Designing a helical minibinder for a BlaI/MecI/CopY family regulator

The site on this BlaI/MecI/CopY family transcriptional regulator from Gammaproteobacteria posed a problem of mixed chemistry. Hydrophobic side chains lay among acidic and basic ones, so a binder had to cover nonpolar surface while accommodating the charges beside it. All structures and effects on binding described here came from prediction, with no laboratory measurement.

Target sequence: MIDFMSLSDFELEVMQLFWVHKEASAPQIHKLIEQKRAVKYTTVKTIIDRLEKKHSLKRSRTEGRTIFYAPISEKQTVSTPLIKEFINKVFLGKSRPLAAHILEEEELTLEDIEYLETLLKERKKDLK

Starting design, an 86-residue minibinder with three helices: SEEEQRRRAERRLERLKRRHQRAIDRYLAAKEAAEAGEGPPPSDERRYIILLIYEAEYLLTELFEQAFYKAFRLIAIIAEVLLRQV

Here is the predicted structure of the unmutated complex.
């Protein structure tokens, strides 16, 4: 799994643009950011190069001399341990008020709550 | 039907990504304003929640591709609650 916690603020901005647009070139990303604030093309290109070296982006295709990038998607079966890891981070992490907000959500059904309970129960077992 | 369930999940994920983009934009703008002396800096907790939503979107993408809609639904609800906090 990509370590999202290590991303800088600018890397976060750029990565989200790639997630929204699915595939983009450095000039396209630069144009999108320029709509919001002044930024040099070389600065954007540097960030994209960093994200590629961190294995957050891959080169998806080339059109002429233009390189397109896309987020790396690990084609692994998402297993119960990965889901449990995320749930534990949300419910048992430093932001305890989040659990209360989630549990008050009207969209949650009894089935959703029971599923959540099974995920949390197994984690308690593992902590011993 | 399964096709309708798939389309609904796809639209939900696309909407989450756009909301997350706006949350990141607001966070970065607040940080820039604080650096210019124009307001309080955004909290470390706000940044942490933004990163949790990133992890949720990664999981949601994989769960959608695997048609694991029970888990997708739960994670999507959580992500939407997290988005309301930022």
């Amino acid at each position: 799994m990509i370590d999202f916690m290590s991303l800088s603020d600018f890397e976060l901005e750029v990565m989200q643009l790639f997630w929204v647009h699915k595939e983009a070139s450095a000039p396209q990303i630069h144009k999108l950011i320029e709509q919001k604030r002044a930024v040099k093309y070389t600065t954007v290109k540097t960030i994209i190069d960093r994200l590629e070296k961190k294995h957050s982006l891959k080169r998806s295709r080339t059109e002429g001399r233009t390189i397109f990038y896309a987020p790396i998607s690990e084609k692994q079966t998402v297993s119960t341990p990965l889901i449990k890891e995320f749930i534990n981070k949300v419910f048992l992490g430093k932001s305890r008020p989040l659990a209360a907000h989630i549990l008050e959500e009207e969209e949650l059904t009894l089935e959703d709550i029971e599923y959540l309970e099974t995920l949390l129960k197994e984690r308690k077992k593992d902590l011993k | 039907s399964e096709e309708e369930q798939r389309r609904r999940a796809e639209r939900r994920l696309e909407r989450l990504k756009r909301r997350h983009q706006r949350a990141i934009d607001r966070y970065l703008a607040a940080k820039e304003a604080a650096e210019a002396g124009e307001g309080p800096p955004p909290s470390d907790e706000r940044r942490y929640i933004i990163l949790l939503i990133y992890e949720a979107e990664y999981l949601l993408t994989e769960l959608f591709e695997q048609a694991f809609y029970k888990a997708f639904r739960l994670i999507a609800i959580i992500a939407e609650v997290l988005l309301r906090q930022v």

Each trial altered the current lead, the best design up to that point. Residues belong to the binder unless identified as the target's.

In trial 1, Y54->E, Y58->L and L82->N were predicted to render the binder far less potent than the starting design. On helix 2, Y54 had rested against target F4, L12, M15, Q16 and W19, and Y58 against target M1 and F4. On helix 3, L82 had touched target L98. No reliable binding geometry emerged, plausibly because smaller or more polar side chains covered these hydrophobic surfaces poorly.

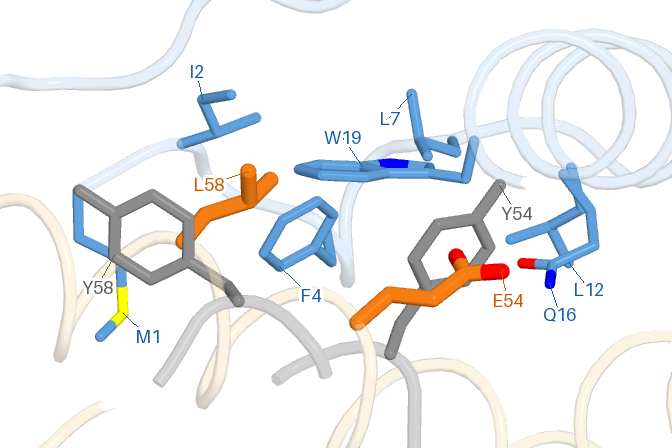
Y54->E and Y58->L are overlaid on the earlier pose near target F4, L12 and W19, with old side chains gray, new ones orange and target residues blue. Throughout, dashed lines are the polar contacts of just the one model drawn; the description keeps to bonds found in a majority of the models.

As for trial 2, with H20->M, E62->R and F64->Y, the binder ended up binding far worse in the prediction. H20 on helix 1 had hydrogen-bonded to target Q16, and E62 on helix 2 to target S73, while F64 had no stable contact. The variant could not be placed confidently, leaving the cause unresolved.

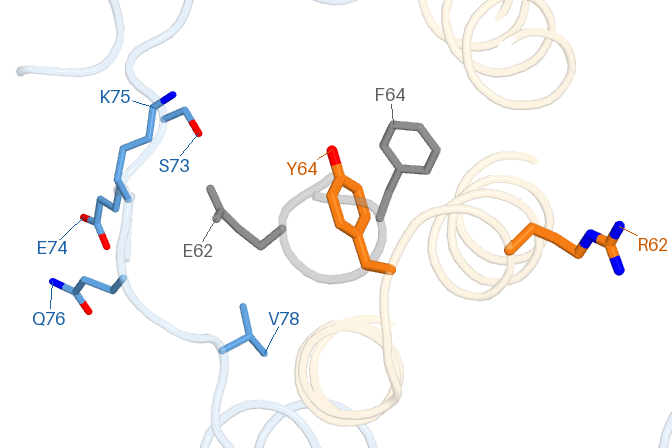
E62->R and F64->Y are overlaid on the earlier pose near target S73 and V78.

Trial 3 evaluated E55->M, T61->D and E62->R, all on helix 2. This binder was predicted to bind much more weakly than the current lead. E55 had contacted target F4 and F86 and formed a salt bridge with target K89, whereas methionine kept only target F4. D61 gained a salt bridge to target K22, but R62 lost the hydrogen bond to target S73, and the binder shifted position.

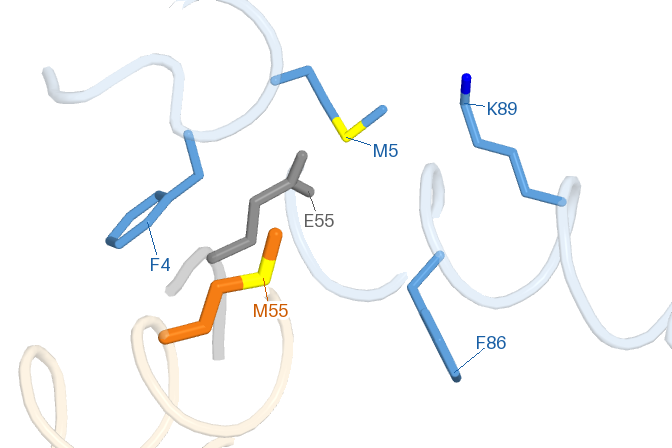
E55->M is shown with target F4, F86 and K89.

Relative to the current lead, I24->R, L51->R and E55->M in trial 4 seemed to favor complex formation in the model. R51 on helix 2 kept leucine's packing against target M5 and L12, adding a salt bridge to target D9 and hydrogen bonds to the backbone of target F4 and L7. Arginine can do both jobs because its nonpolar stem ends in a charged hydrogen-bond donor. M55 gave up the salt bridge but lay against target F4, L82, E85 and F86, while R24 on helix 1 kept target Q16 and lost target L12. Credit could not be divided, but all three changes were carried forward.

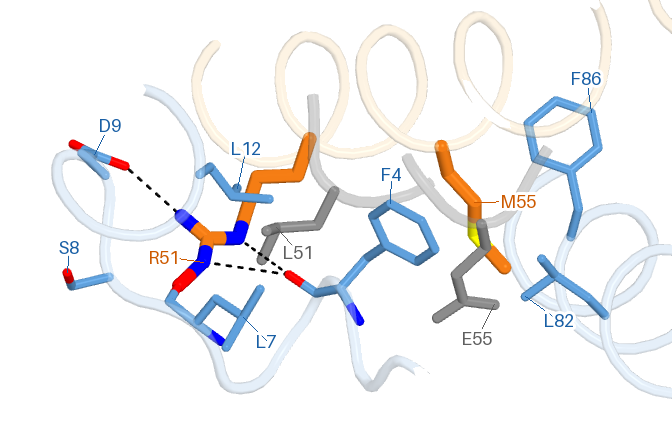
E55->M and L51->R are shown with target F4, L7, D9 and F86.

Trial 5 combined R24->E, E65->K and L74->F, and its predicted outcome was, in brief, far worse. R24 had touched target Q16, E65 on helix 2 had paired with target K22, and L74 on helix 3 had nestled against target Y115 and L116. No dependable pose remained. Placing lysine opposite lysine may have contributed.

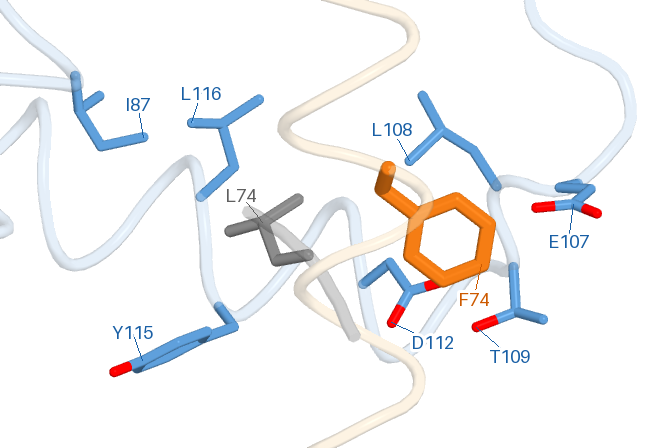
L74->F is overlaid on the earlier pose near target Y115 and L116.

In trial 6, the changes Y54->R, R73->G and L74->I decreased the binder's predicted affinity. R54 hydrogen-bonded to target Q16 but lost tyrosine's contacts with target F4 and E13. Glycine on helix 3 gave up R73's salt bridge to target D112 and hydrogen bond to the backbone of target E107. Since I74 retained leucine's partners, the other two changes were the likelier causes.

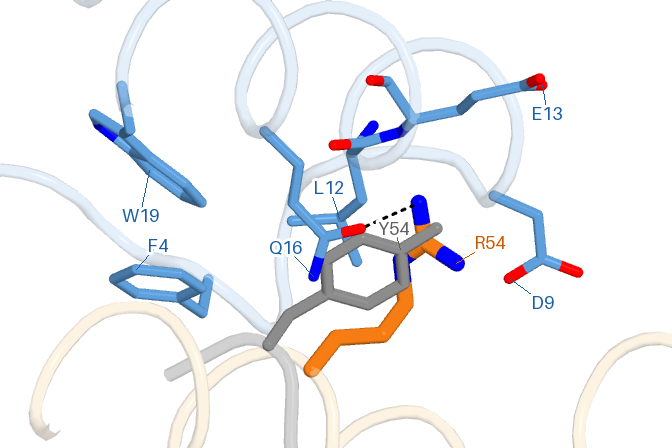
Y54->R is shown with target F4, L12, E13 and Q16.

Trial 7 introduced R24->E, K70->Y and I78->K, which were expected to render the binder far less potent. On helix 3, K70 had leaned on target Y115, and I78 had sat among target F86, V90 and I102. The model found no convincing pose. Burying a charge at 78 would be costly, although R24->E was also shared with trial 5 and remained a suspect.

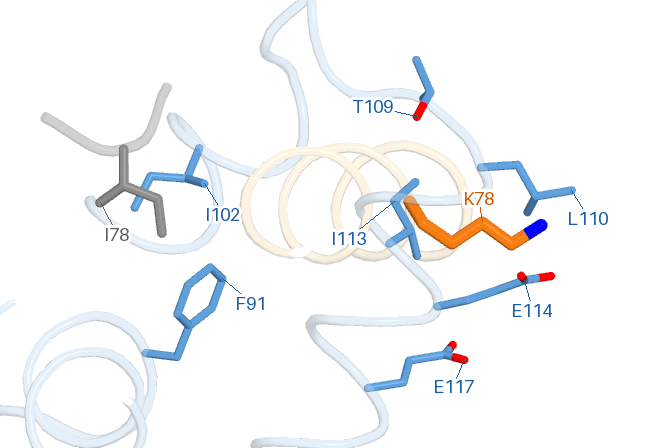
I78->K is overlaid on the earlier pose near target F91 and I102.

As for E65->W, F68->L and I77->Y in trial 8, predicted binding ended up much worse, again without a trustworthy pose. Tryptophan could not preserve E65's salt bridge to target K22. Loop residue F68 had only grazed the target, but I77 on helix 3 had fitted against target E105, E107 and L108, where a tyrosine ring may have been too bulky.

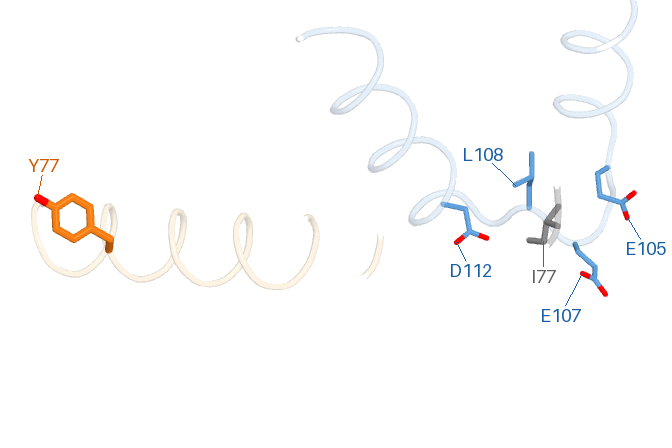
I77->Y is overlaid on the earlier pose near target E105, E107 and L108.

Trial 9 evaluated R47->Y, Y48->K and V81->R. The binder was computed to bind far more weakly, and its placement was uncertain. On helix 2, R47 had paired with target D9, while Y48 had contacted target M5 and K89, hydrogen-bonding to the latter's backbone. V81 on helix 3 had touched target H101, I102 and E105. Losing a charge pair or crowding the valine's site could each have mattered.

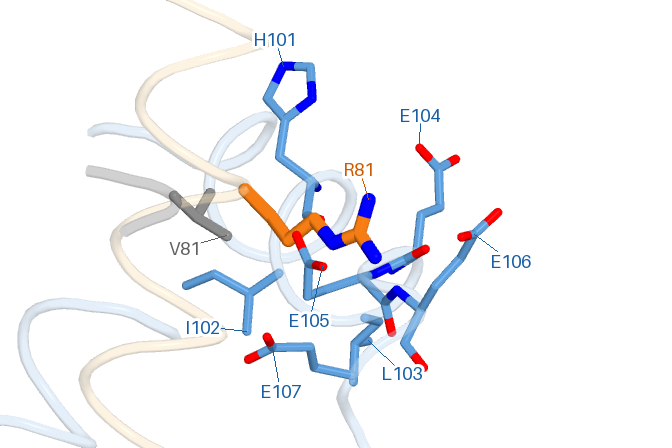
V81->R is overlaid on the earlier pose near target H101, I102 and E105.

Relative to the current lead, Q66->E, A67->G and F68->D in trial 10 appeared to favor the modelled complex, and they were kept. At the end of helix 2, E66 brushed target V78 and S79, where glutamine had made no lasting contact. Neither new loop residue engaged the target, so contacts explained little. Glycine and aspartate often suit turns and may have helped the loop.

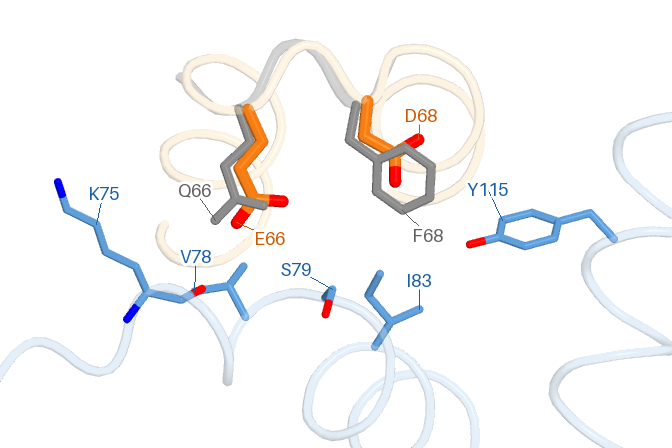
Q66->E and F68->D are shown with target V78, S79 and I83.

Trial 11 made E10->R, H20->M and E35->A on helix 1, and the prediction was, in a word, better. None of these positions consistently touched the target before or after. Small packing gains elsewhere, such as L28 against target E13, offered no clear explanation. All three were carried forward, including H20->M, which had fared differently in trial 2's combination.

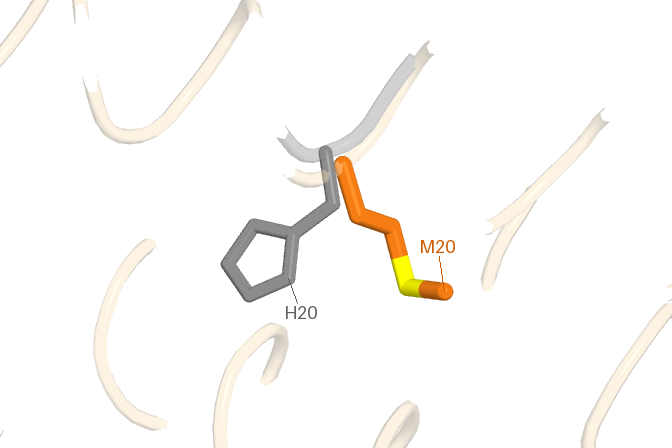
H20->M is shown, with no target residue close enough to draw.

In trial 12, the helix 2 changes L52->V, A56->G and E66->Q lowered predicted affinity. L52 had reached target M5, F86, K89 and V90, but the shorter valine reached only target F86. Glycine nearly lost alanine's contact with that same ring. Q66 preserved the hydrogen bond that E66 by then made to target S79, so thinner hydrophobic packing was the likelier explanation.

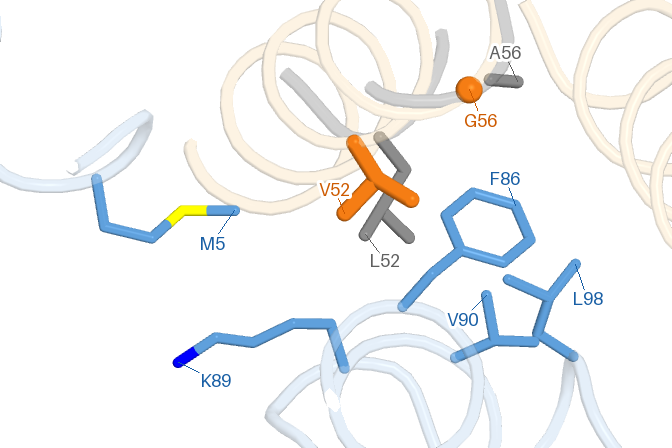
L52->V and A56->G are shown with target M5, F86, K89 and V90.

Trial 13 brought E62->R, E66->Q and K70->R, which left the binder about equally potent in the prediction, and the current lead stayed. R62 rested on target V78, where glutamate had merely skimmed target S79. Q66 exchanged the hydrogen bond to target S79 for one to the backbone of target V78, and R70 still lay on target Y115. Despite trials 2 and 3, arginine at 62 appeared tolerable in this setting.

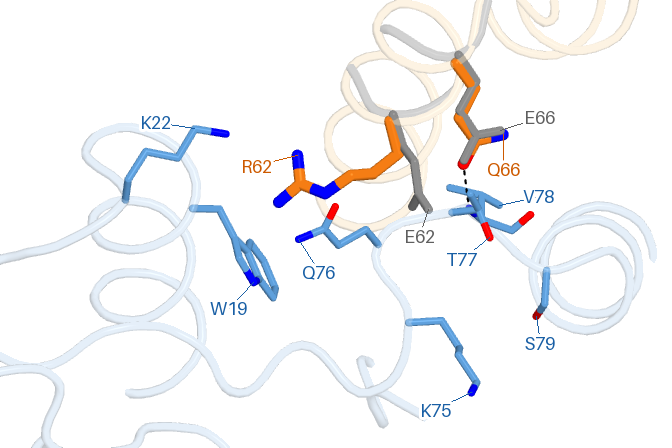
E66->Q and E62->R are shown with target T77, V78 and S79.

As for Y58->A, L74->F and L82->E in trial 14, the binder ended up with far worse predicted binding. Alanine lost Y58's contact with target W19 and scarcely reached target F4 and L82. E82 put a charge against target F86 and L98, where leucine had been. F74 touched more of the target, adding its I87, L108 and D112, but K70 and A71 lost target Y115. As in trial 1, shrinking 58 and making 82 polar accompanied a large loss.

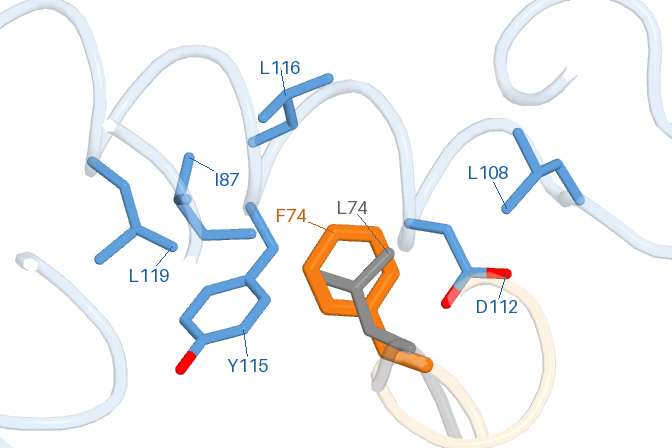
L74->F is shown with target I87, L108, Y115 and L116.

Trial 15 evaluated E57->S, K70->Q and I78->L. This binder was predicted to bind more weakly than the current lead. Serine on helix 2 lost E57's hydrogen bond to target Q16, and Q70 traded packing on target Y115 for a hydrogen bond to target E111. L78 kept target F86 and I102 but missed target V90, suggesting that shape mattered alongside hydrophobicity.

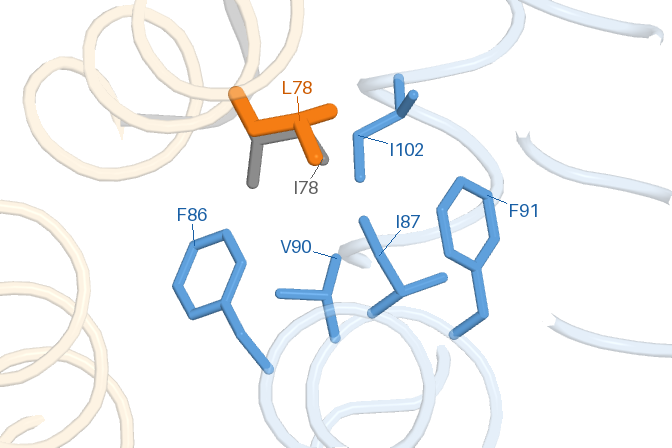
I78->L is shown with target F86, V90 and I102.

Relative to the current lead, K31->R, Y54->W and R84->N in trial 16 seemed to disfavor the predicted complex. R31 on helix 1 kept the salt bridge to target D9 but lost lysine's packing there. W54 retained tyrosine's partners and hydrogen-bonded to target Q16, while E57 lost its own bond to that residue. N84 on helix 3 abandoned a salt bridge to target E105, another possible cost.

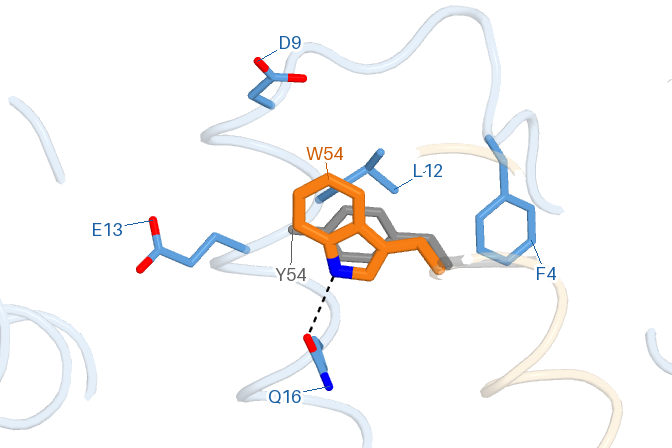
Y54->W is shown with target F4, L12, E13 and Q16.

The best design overall was that of trial 11, combining I24->R, L51->R, E55->M, Q66->E, A67->G, F68->D, E10->R, H20->M and E35->A. It had a confidently modelled interface and was predicted to bind far better than the starting design.

Final sequence: SEEEQRRRARRRLERLKRRMQRARDRYLAAKEAAAAGEGPPPSDERRYIIRLIYMAEYLLTELFEEGDYKAFRLIAIIAEVLLRQV

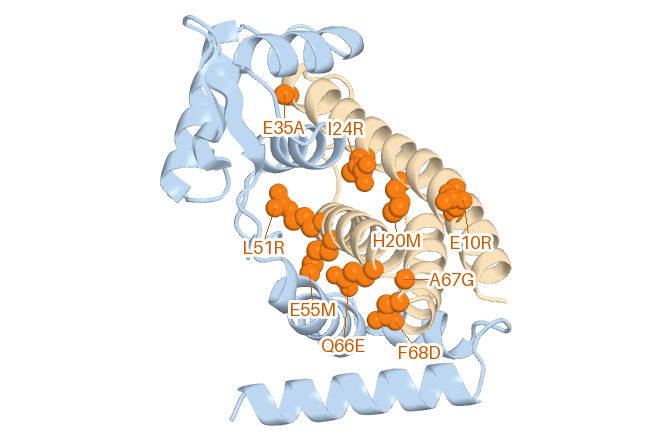
The whole final complex is shown with the target pale blue, the binder pale orange and side chains that differ from the start as orange spheres.

Although grouped changes left individual contributions uncertain, the predictions favored a hydrophobic center, with L52, M55, A56, L59, I75, I78 and L82 around target F86. They favored tyrosine at 54 and 58 beside target F4, leucine at 74 against target Y115 and L116, and compact aliphatic residues at 77 and 81. Around this center, the preferred designs matched target acids with basic side chains: K31, R47 and R51 at target D9, R73 at target E107 and D112, and R84 at target E105. Y48 and E57 supplied hydrogen bonds to the backbone of target K89 and to target Q16. The predictions argued against shrinking the central side chains, placing charges at 54, 78 or 82, and removing the salt bridges to the target's acidic residues.